Side-chain swaps in a nanobody against general transcription factor IIF subunit 2

The target is general transcription factor IIF subunit 2 from Platyhelminthes, possibly a single domain of it.

Target sequence: MRREREDVLQDLFKAFERHQYYTFKDLVNLTKQPANYLQEILKEIGVFNSRPPHQNMWELKPEYRHYKEASKD

Starting nanobody, numbered sequentially along the chain: QVQLVESGGGLVQPGRSLRLSCAASGYKFRIALMAWYRQAPGKQRELVASIMLGGRTNYADSVKGRFTISRDNGKNTVYLQMNSLKPEDTAVYYCNVLAREYWGQGTQVTVSS

Predicted structure:
């Protein structure tokens, strides 16, 4: 059962305001959306980390990140 | 469908200020992400600033220190205070919600001596 895209985006941006990194499973549980649909949306607003330190976790694209990191690079 | 109405643009001299407003209507919740983009003739639309419901902000490097994004959560309205305007800031400014591909008419900002 697919929700309106705006409502899914709303929930995702609210979630990423609380934490920087989420696994795909966490985001499926949070949105209750079909995996293919959720992944389509995540590819538009986020970046998937395929390597450590945050392997297999999604985060927002840099343009949507609104948090101050604890360490500088 | 959410409607977006931008206002506050105009023609100003370099160094002056403008304040843009955008009212978003037709959404049942306070919007989690609101943003301003701009597009100059012949260029791609670019993000200027964004603000989350909790008040956290992000700015393009070219406007940091000169522009301030803010919002009124009760009205789903986002503002852009533009100080120290430069000719390079000349563009149509668009508001956006939730990073979606939907745009209003925008508001023209022209900075010229």
């Amino acid at each position: 059962m697919r929700r309106e895209r705006e409502d899914v985006l709303q929930d995702l941006f609210k979630a990423f305001e609380r934490h920087q990194y989420y696994t795909f499973k966490d985001l499926v549980n949070l949105t209750k959306q079909p995996a293919n649909y959720l992944q389509e949306i995540l590819k538009e607003i986020g970046v998937f980390n395929s390597r450590p330190p945050h392997q297999n976790m999604w985060e927002l694209k840099p343009e949507y990140r609104h948090y101050k990191e604890a360490s500088k690079d | 469908q959410v409607q977006l109405v931008e206002s506050g643009g105009g023609l100003v001299q370099p160094g002056r200020s403008l304040r843009l407003s955008c009212a978003a209507s037709g959404y049942k919740f306070r919007i989690a992400l609101m943003a301003w983009y701009r597009q100059a003739p012949g260029k791609q639309r670019e993000l200027v600033a964004s603000i989350m419901l909790g008040g956290r902000t992000n700015y393009a490097d070219s406007v940091k220190g000169r522009f301030t994004i803010s919002r009124d959560n009760g009205k789903n309205t986002v503002y852009l205070q533009m100080n120290s305007l430069k000719p390079e800031d000349t563009a149509v400014y668009y508001c956006n919600v939730l990073a979606r591909e939907y745009w209003g008419q925008g508001t023209q900002v022209t900075v010229s001596s």

All structures are computed models, and every binding outcome is a prediction drawn from them rather than a measurement.

Following L33T, the nanobody is predicted to bind much more weakly than the starting design, the first baseline. Its Leu33, in CDR1, rests against the target's Phe13 and Tyr64, whereas the variant finds no reliable placement. Threonine is shorter and more polar, and probably covers these rings poorly.

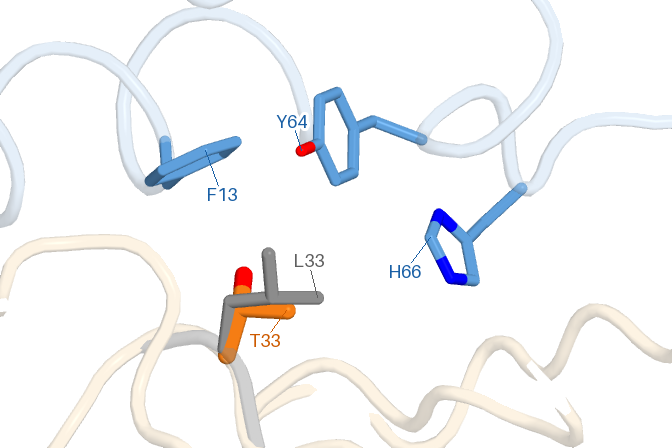
L33T overlaid on the baseline pose near target Phe13, Tyr64 and His66, with the old side chain gray, the new one orange and target residues blue. Throughout, dashed lines are the polar contacts of just the one model drawn; the discussion ignores those that don't recur across predictions.

With I31T and L98T, the modeled complex seems far more loosely bound. The binder's Ile31 only grazes target Gln10, but Leu98 in CDR3 lies against the target's helical Glu6, Leu9 and Gln10. The variant has no dependable pose. Lost nonpolar bulk at position 98 is a plausible cause, though the swaps are not separated.

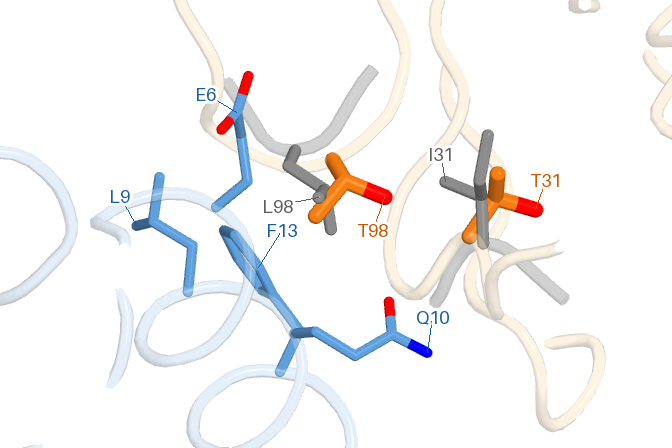
L98T and I31T overlaid on the baseline pose, with target Glu6, Leu9, Gln10 and Phe13.

Predicted binding under Y27W and F29H, both in CDR1, is roughly preserved, and the baseline stays. Trp27 gives up the tyrosine's hydrogen bond to target Asp7 but lies across Glu6, Asp7 and Gln10, which may compensate. The binder's His29, like the phenylalanine before it, only brushes target Gln10.

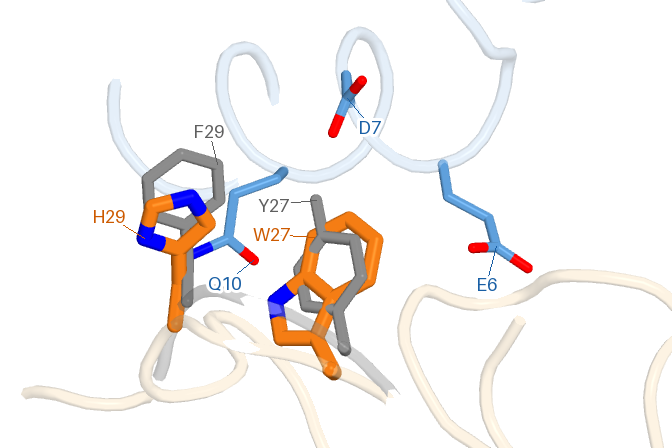
Y27W and F29H beside target Glu6, Asp7 and Gln10.

If the binder is given I31Q and L53R, it is expected to bind worse. It docks differently: position 53 in CDR2 leaves the edge of target Glu17 to form a salt bridge with Asp7 and touch Gln10, while position 31 skims Glu6 instead of Gln10. The new charge pair apparently does not make up for the original arrangement.

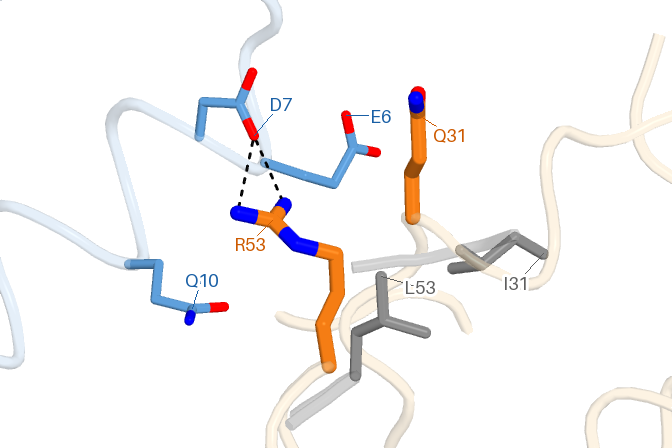
L53R and I31Q with target Glu6, Asp7 and Gln10, the old binder overlaid on the new pose.

After A32V, I51P and L98V, the binder shows a large predicted loss in affinity and no settled pose. In the baseline, its Ala32 contacts target Gln10 and Phe13 and makes a backbone hydrogen bond to Gln10, while its Ile51 hardly reaches His66. Crowding at 32, a backbone strained by proline or a shorter side chain at 98 could each contribute.

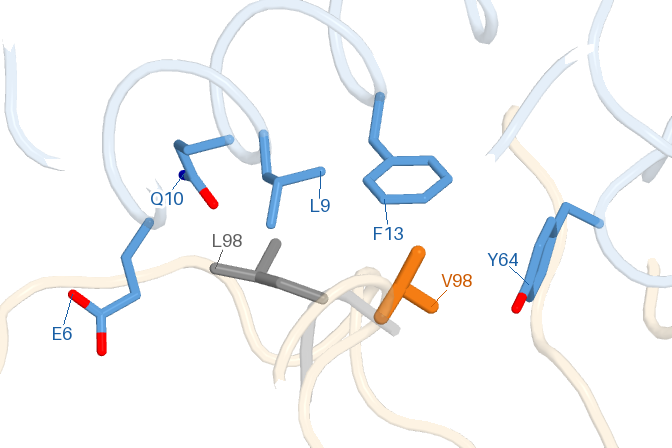
L98V overlaid on the baseline pose, with target Glu6, Leu9, Gln10, Phe13 and Tyr64.

Following F29R, the nanobody is predicted to bind more strongly, and this variant becomes the baseline. Where phenylalanine only grazed target Gln10, Arg29 lies against it and forms salt bridges with Asp7 and Asp11. These acidic partners appear to outweigh the nearby positive charges of target Arg3 and Lys14, and a new approach of binder Arg100 to target Arg5.

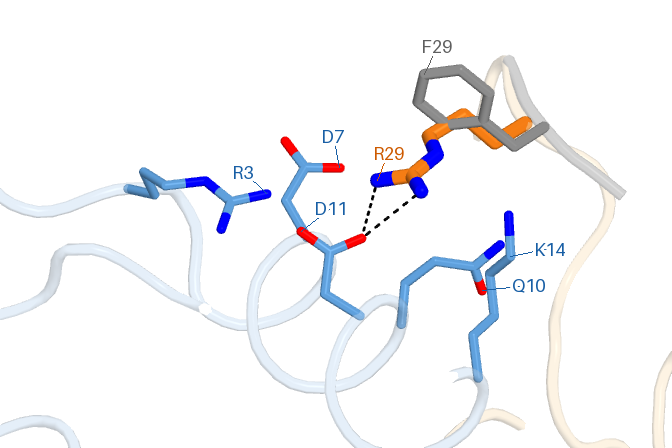
F29R among target Arg3, Asp7, Gln10, Asp11 and Lys14.

With A32L, the predicted complex seems much more loosely bound, and its geometry is uncertain. The binder's Ala32 sits close enough to target Gln10 to bond through its backbone, so there is probably little room for leucine.

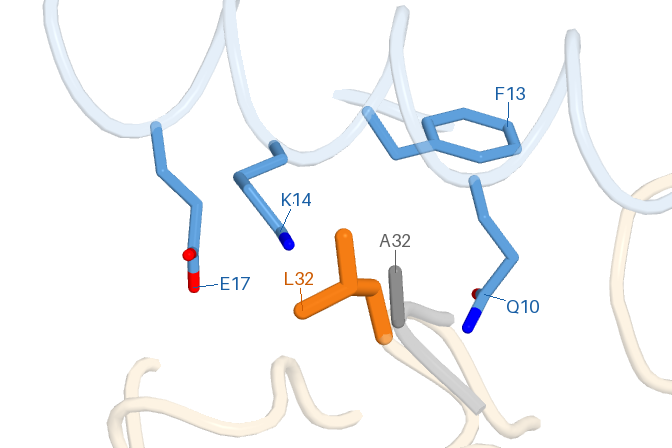
A32L near target Gln10, Phe13, Lys14 and Glu17.

Modeled binding under I31Y and L33V is severely impaired, with no trustworthy pose. The binder's Ile31 is marginal at target Gln10, while its Leu33 covers Phe13. Valine, like threonine, may be too short at 33, although the bulky Tyr31 could also interfere.

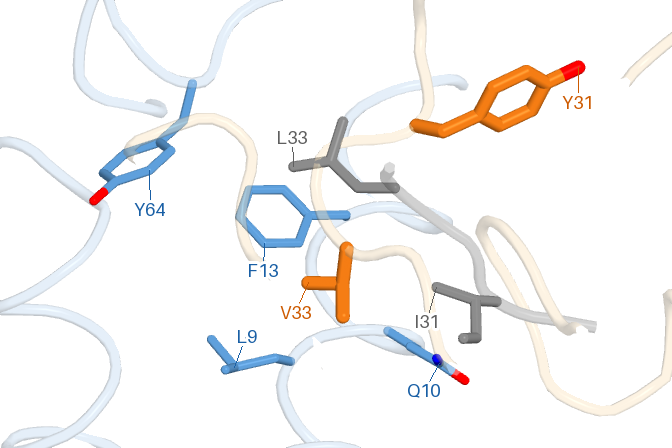
L33V and I31Y near target Leu9, Gln10, Phe13 and Tyr64.

If the binder is given A32P, M52F and G54N, it is expected to bind far worse. The pose changes, and Pro32, which has no backbone NH, touches target Phe13 without alanine's bond to Gln10. Position 52 shifts from target Phe13 and Glu17 to Leu9, Phe13, Ile45 and Tyr64. Asn54 bonds to target Tyr64 in place of glycine's backbone bond to Glu17. Losing these backbone anchors may explain the decline.

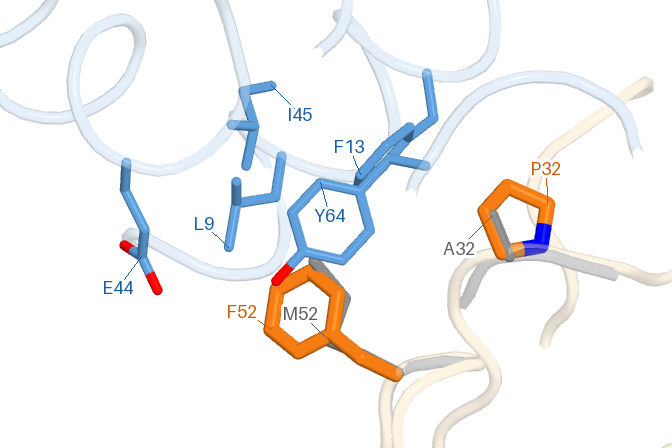
M52F and A32P with target Leu9, Phe13, Ile45 and Tyr64, the old binder overlaid on the new pose.

After G55K and N58W in CDR2, the binder shows a computed loss in affinity. Gly55 was at the fringe of target Glu17, and Lys55 finds no lasting partner. Trp58 leans on target Glu63 but lacks asparagine's hydrogen bond to that residue's backbone. The binder's Arg100 also leaves target Leu9, and a new bond from binder Tyr37 to target Tyr64 seems insufficient compensation.

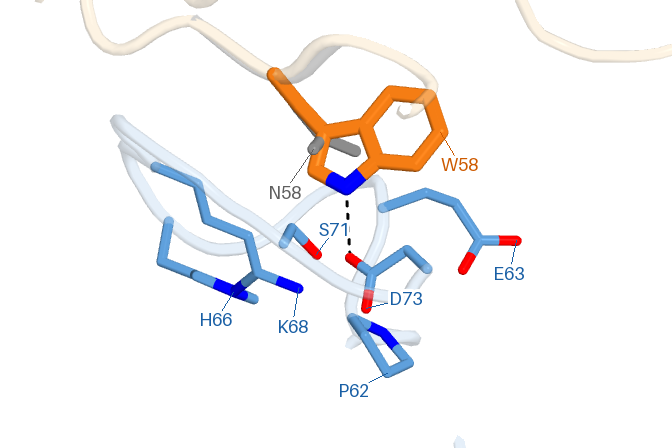
N58W near target Pro62, Glu63, His66 and Lys68, the old binder overlaid on the new pose.

Following L53Y and R100K, the nanobody is predicted to bind more weakly. Position 53 remains peripheral to target Glu17. In CDR3, Arg100 lay along target Arg5, Glu6 and Leu9 with a salt bridge to Glu6, whereas Lys100 only skims Glu44 and Tyr64. The binder's Glu101 pairs with target Arg5 but approaches the like-charged Glu6. Keeping a positive charge at 100 does not by itself keep the contacts.

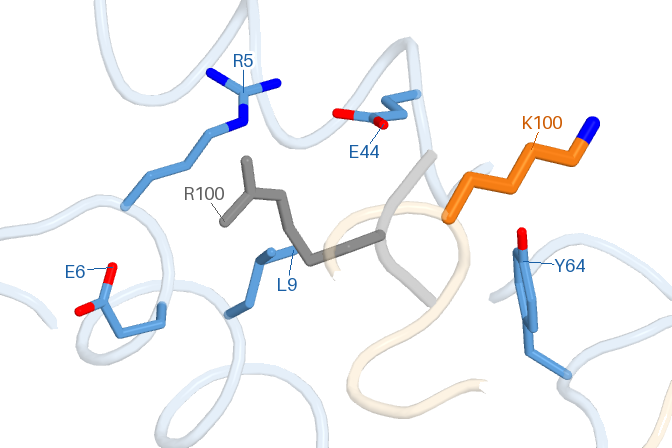
R100K with target Arg5, Glu6, Leu9, Glu44 and Tyr64.

With S50V, N58D and L98R, the modeled complex seems far more loosely bound and cannot be placed reliably. The binder's Ser50 lightly touches target Glu63, and its Asn58 bonds to that residue's backbone. Asp58 could be repelled by Glu63, and Arg98 would put a charge against the target's nonpolar Leu9, but no swap is isolated.

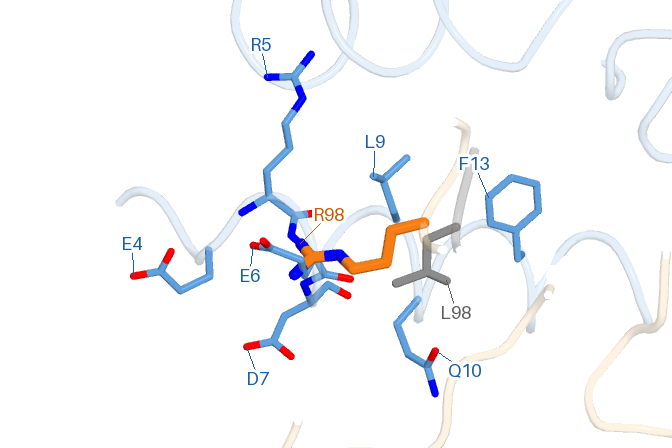
L98R overlaid on the baseline pose, with target Arg5, Glu6, Leu9, Gln10 and Phe13.

Predicted binding under L33Y and M52N is improved, and both swaps enter the baseline. Tyr33 extends leucine's contact with target Phe13 to Tyr64 and His66, suggesting that a ring suits this aromatic patch. Position 52 trades target Phe13 for His66 and keeps Glu17. The binder's Leu53 gains contact with target Lys14 and a backbone bond to Glu17, while its Ala32 loses side-on contact with Gln10 and its Asn58 releases Glu63. The swaps share the credit.

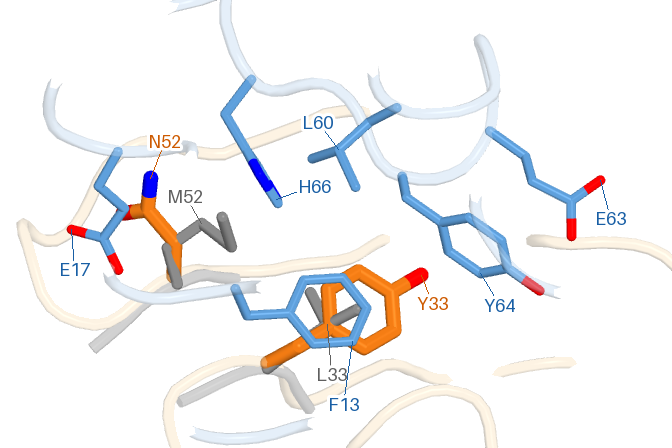
L33Y and M52N with target Phe13, Glu17, Tyr64 and His66.

If the binder is given N52F, R56N and R100Q, it is expected to bind better, and all three are carried forward. Phe52 adds target Phe13 to its contacts with Glu17 and His66, so phenylalanine here was probably not the sole problem in the earlier, reoriented variant. Asn56 stays against target His66 and gains a hydrogen bond to Glu17. Gln100 keeps target Leu9 but gives up the Glu6 salt bridge, which is thus dispensable in this combination. Elsewhere, binder Ala32 settles back against Gln10 and Asn58 bonds to the backbone of target Arg65, while binder Tyr33 and Ser50 lose His66 and Leu53 loses Lys14.

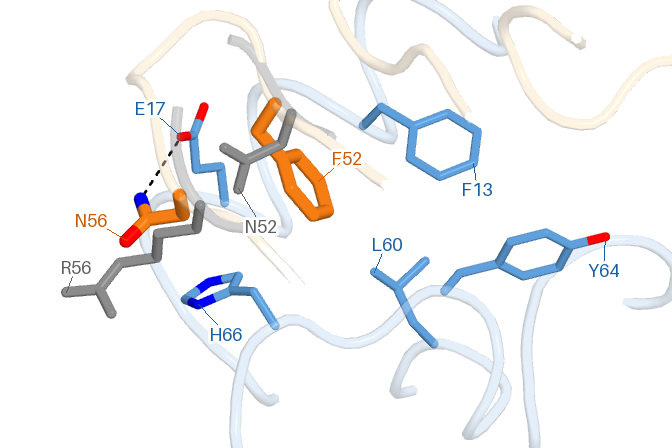
N52F and R56N with target Phe13, Glu17, Tyr64 and His66.

After Y27F and Y33W, the binder shows approximate parity with the baseline in predicted affinity, and neither swap is kept. Trp33 covers target Phe13 and Tyr64 as tyrosine does. Phe27 lacks the hydroxyl that bonded to target Asp7 and touches only Glu6, and binder Arg30 loses its backbone bond to Gln10. New links from binder Tyr37 to target Glu63 and binder Glu101 to target Arg5 may offset this.

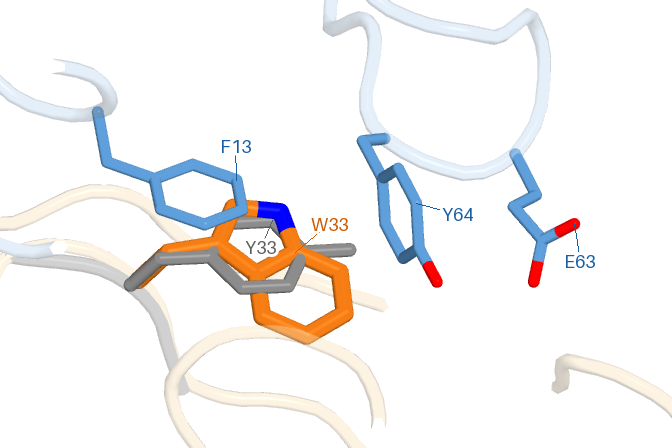
Y33W beside target Phe13, Glu63 and Tyr64.

Following L98V alone, the nanobody is predicted to bind much more weakly. Val98 still meets target Glu6 and Leu9 but no longer reaches Gln10. Leucine's extra length appears important, consistent with the earlier losses involving threonine and valine here.

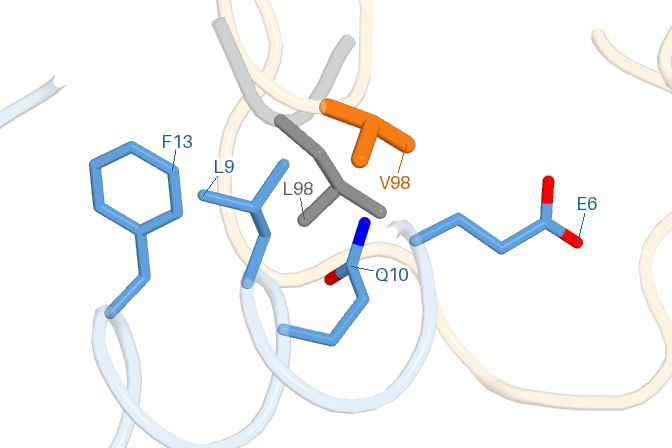
L98V beside target Glu6, Leu9, Gln10 and Phe13.

The best design carries F29R, L33Y, M52F, R56N and R100Q. It has a confidently modeled interface and is predicted to bind far better than the start.

Final sequence: QVQLVESGGGLVQPGRSLRLSCAASGYKRRIAYMAWYRQAPGKQRELVASIFLGGNTNYADSVKGRFTISRDNGKNTVYLQMNSLKPEDTAVYYCNVLAQEYWGQGTQVTVSS

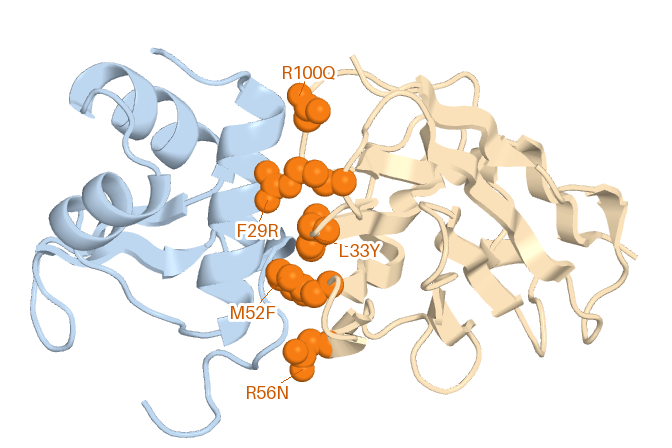
The final complex, with the target pale blue, the binder pale orange and side chains that differ from the start as orange spheres.

The predictions favor a binder that covers the target's helical face from Glu6 to Glu17 and the adjoining Tyr64 and His66. On the binder, they favor leucine at 98 against Leu9 and Gln10, a small alanine at 32 with its backbone bonded to Gln10, and arginine at 29 to meet Asp7 and Asp11. Aromatic rings at binder positions 33 and 52 suit the surface around Phe13, and Gly54, Asn56 and Asn58 supply hydrogen bonds to target Glu17 and the Arg65 backbone, although their individual contributions are untested. Position 27 appears to tolerate different aromatic residues. The predictions disfavor shortening 33 or 98, enlarging 32, and combinations that gain new contacts by shifting the pose.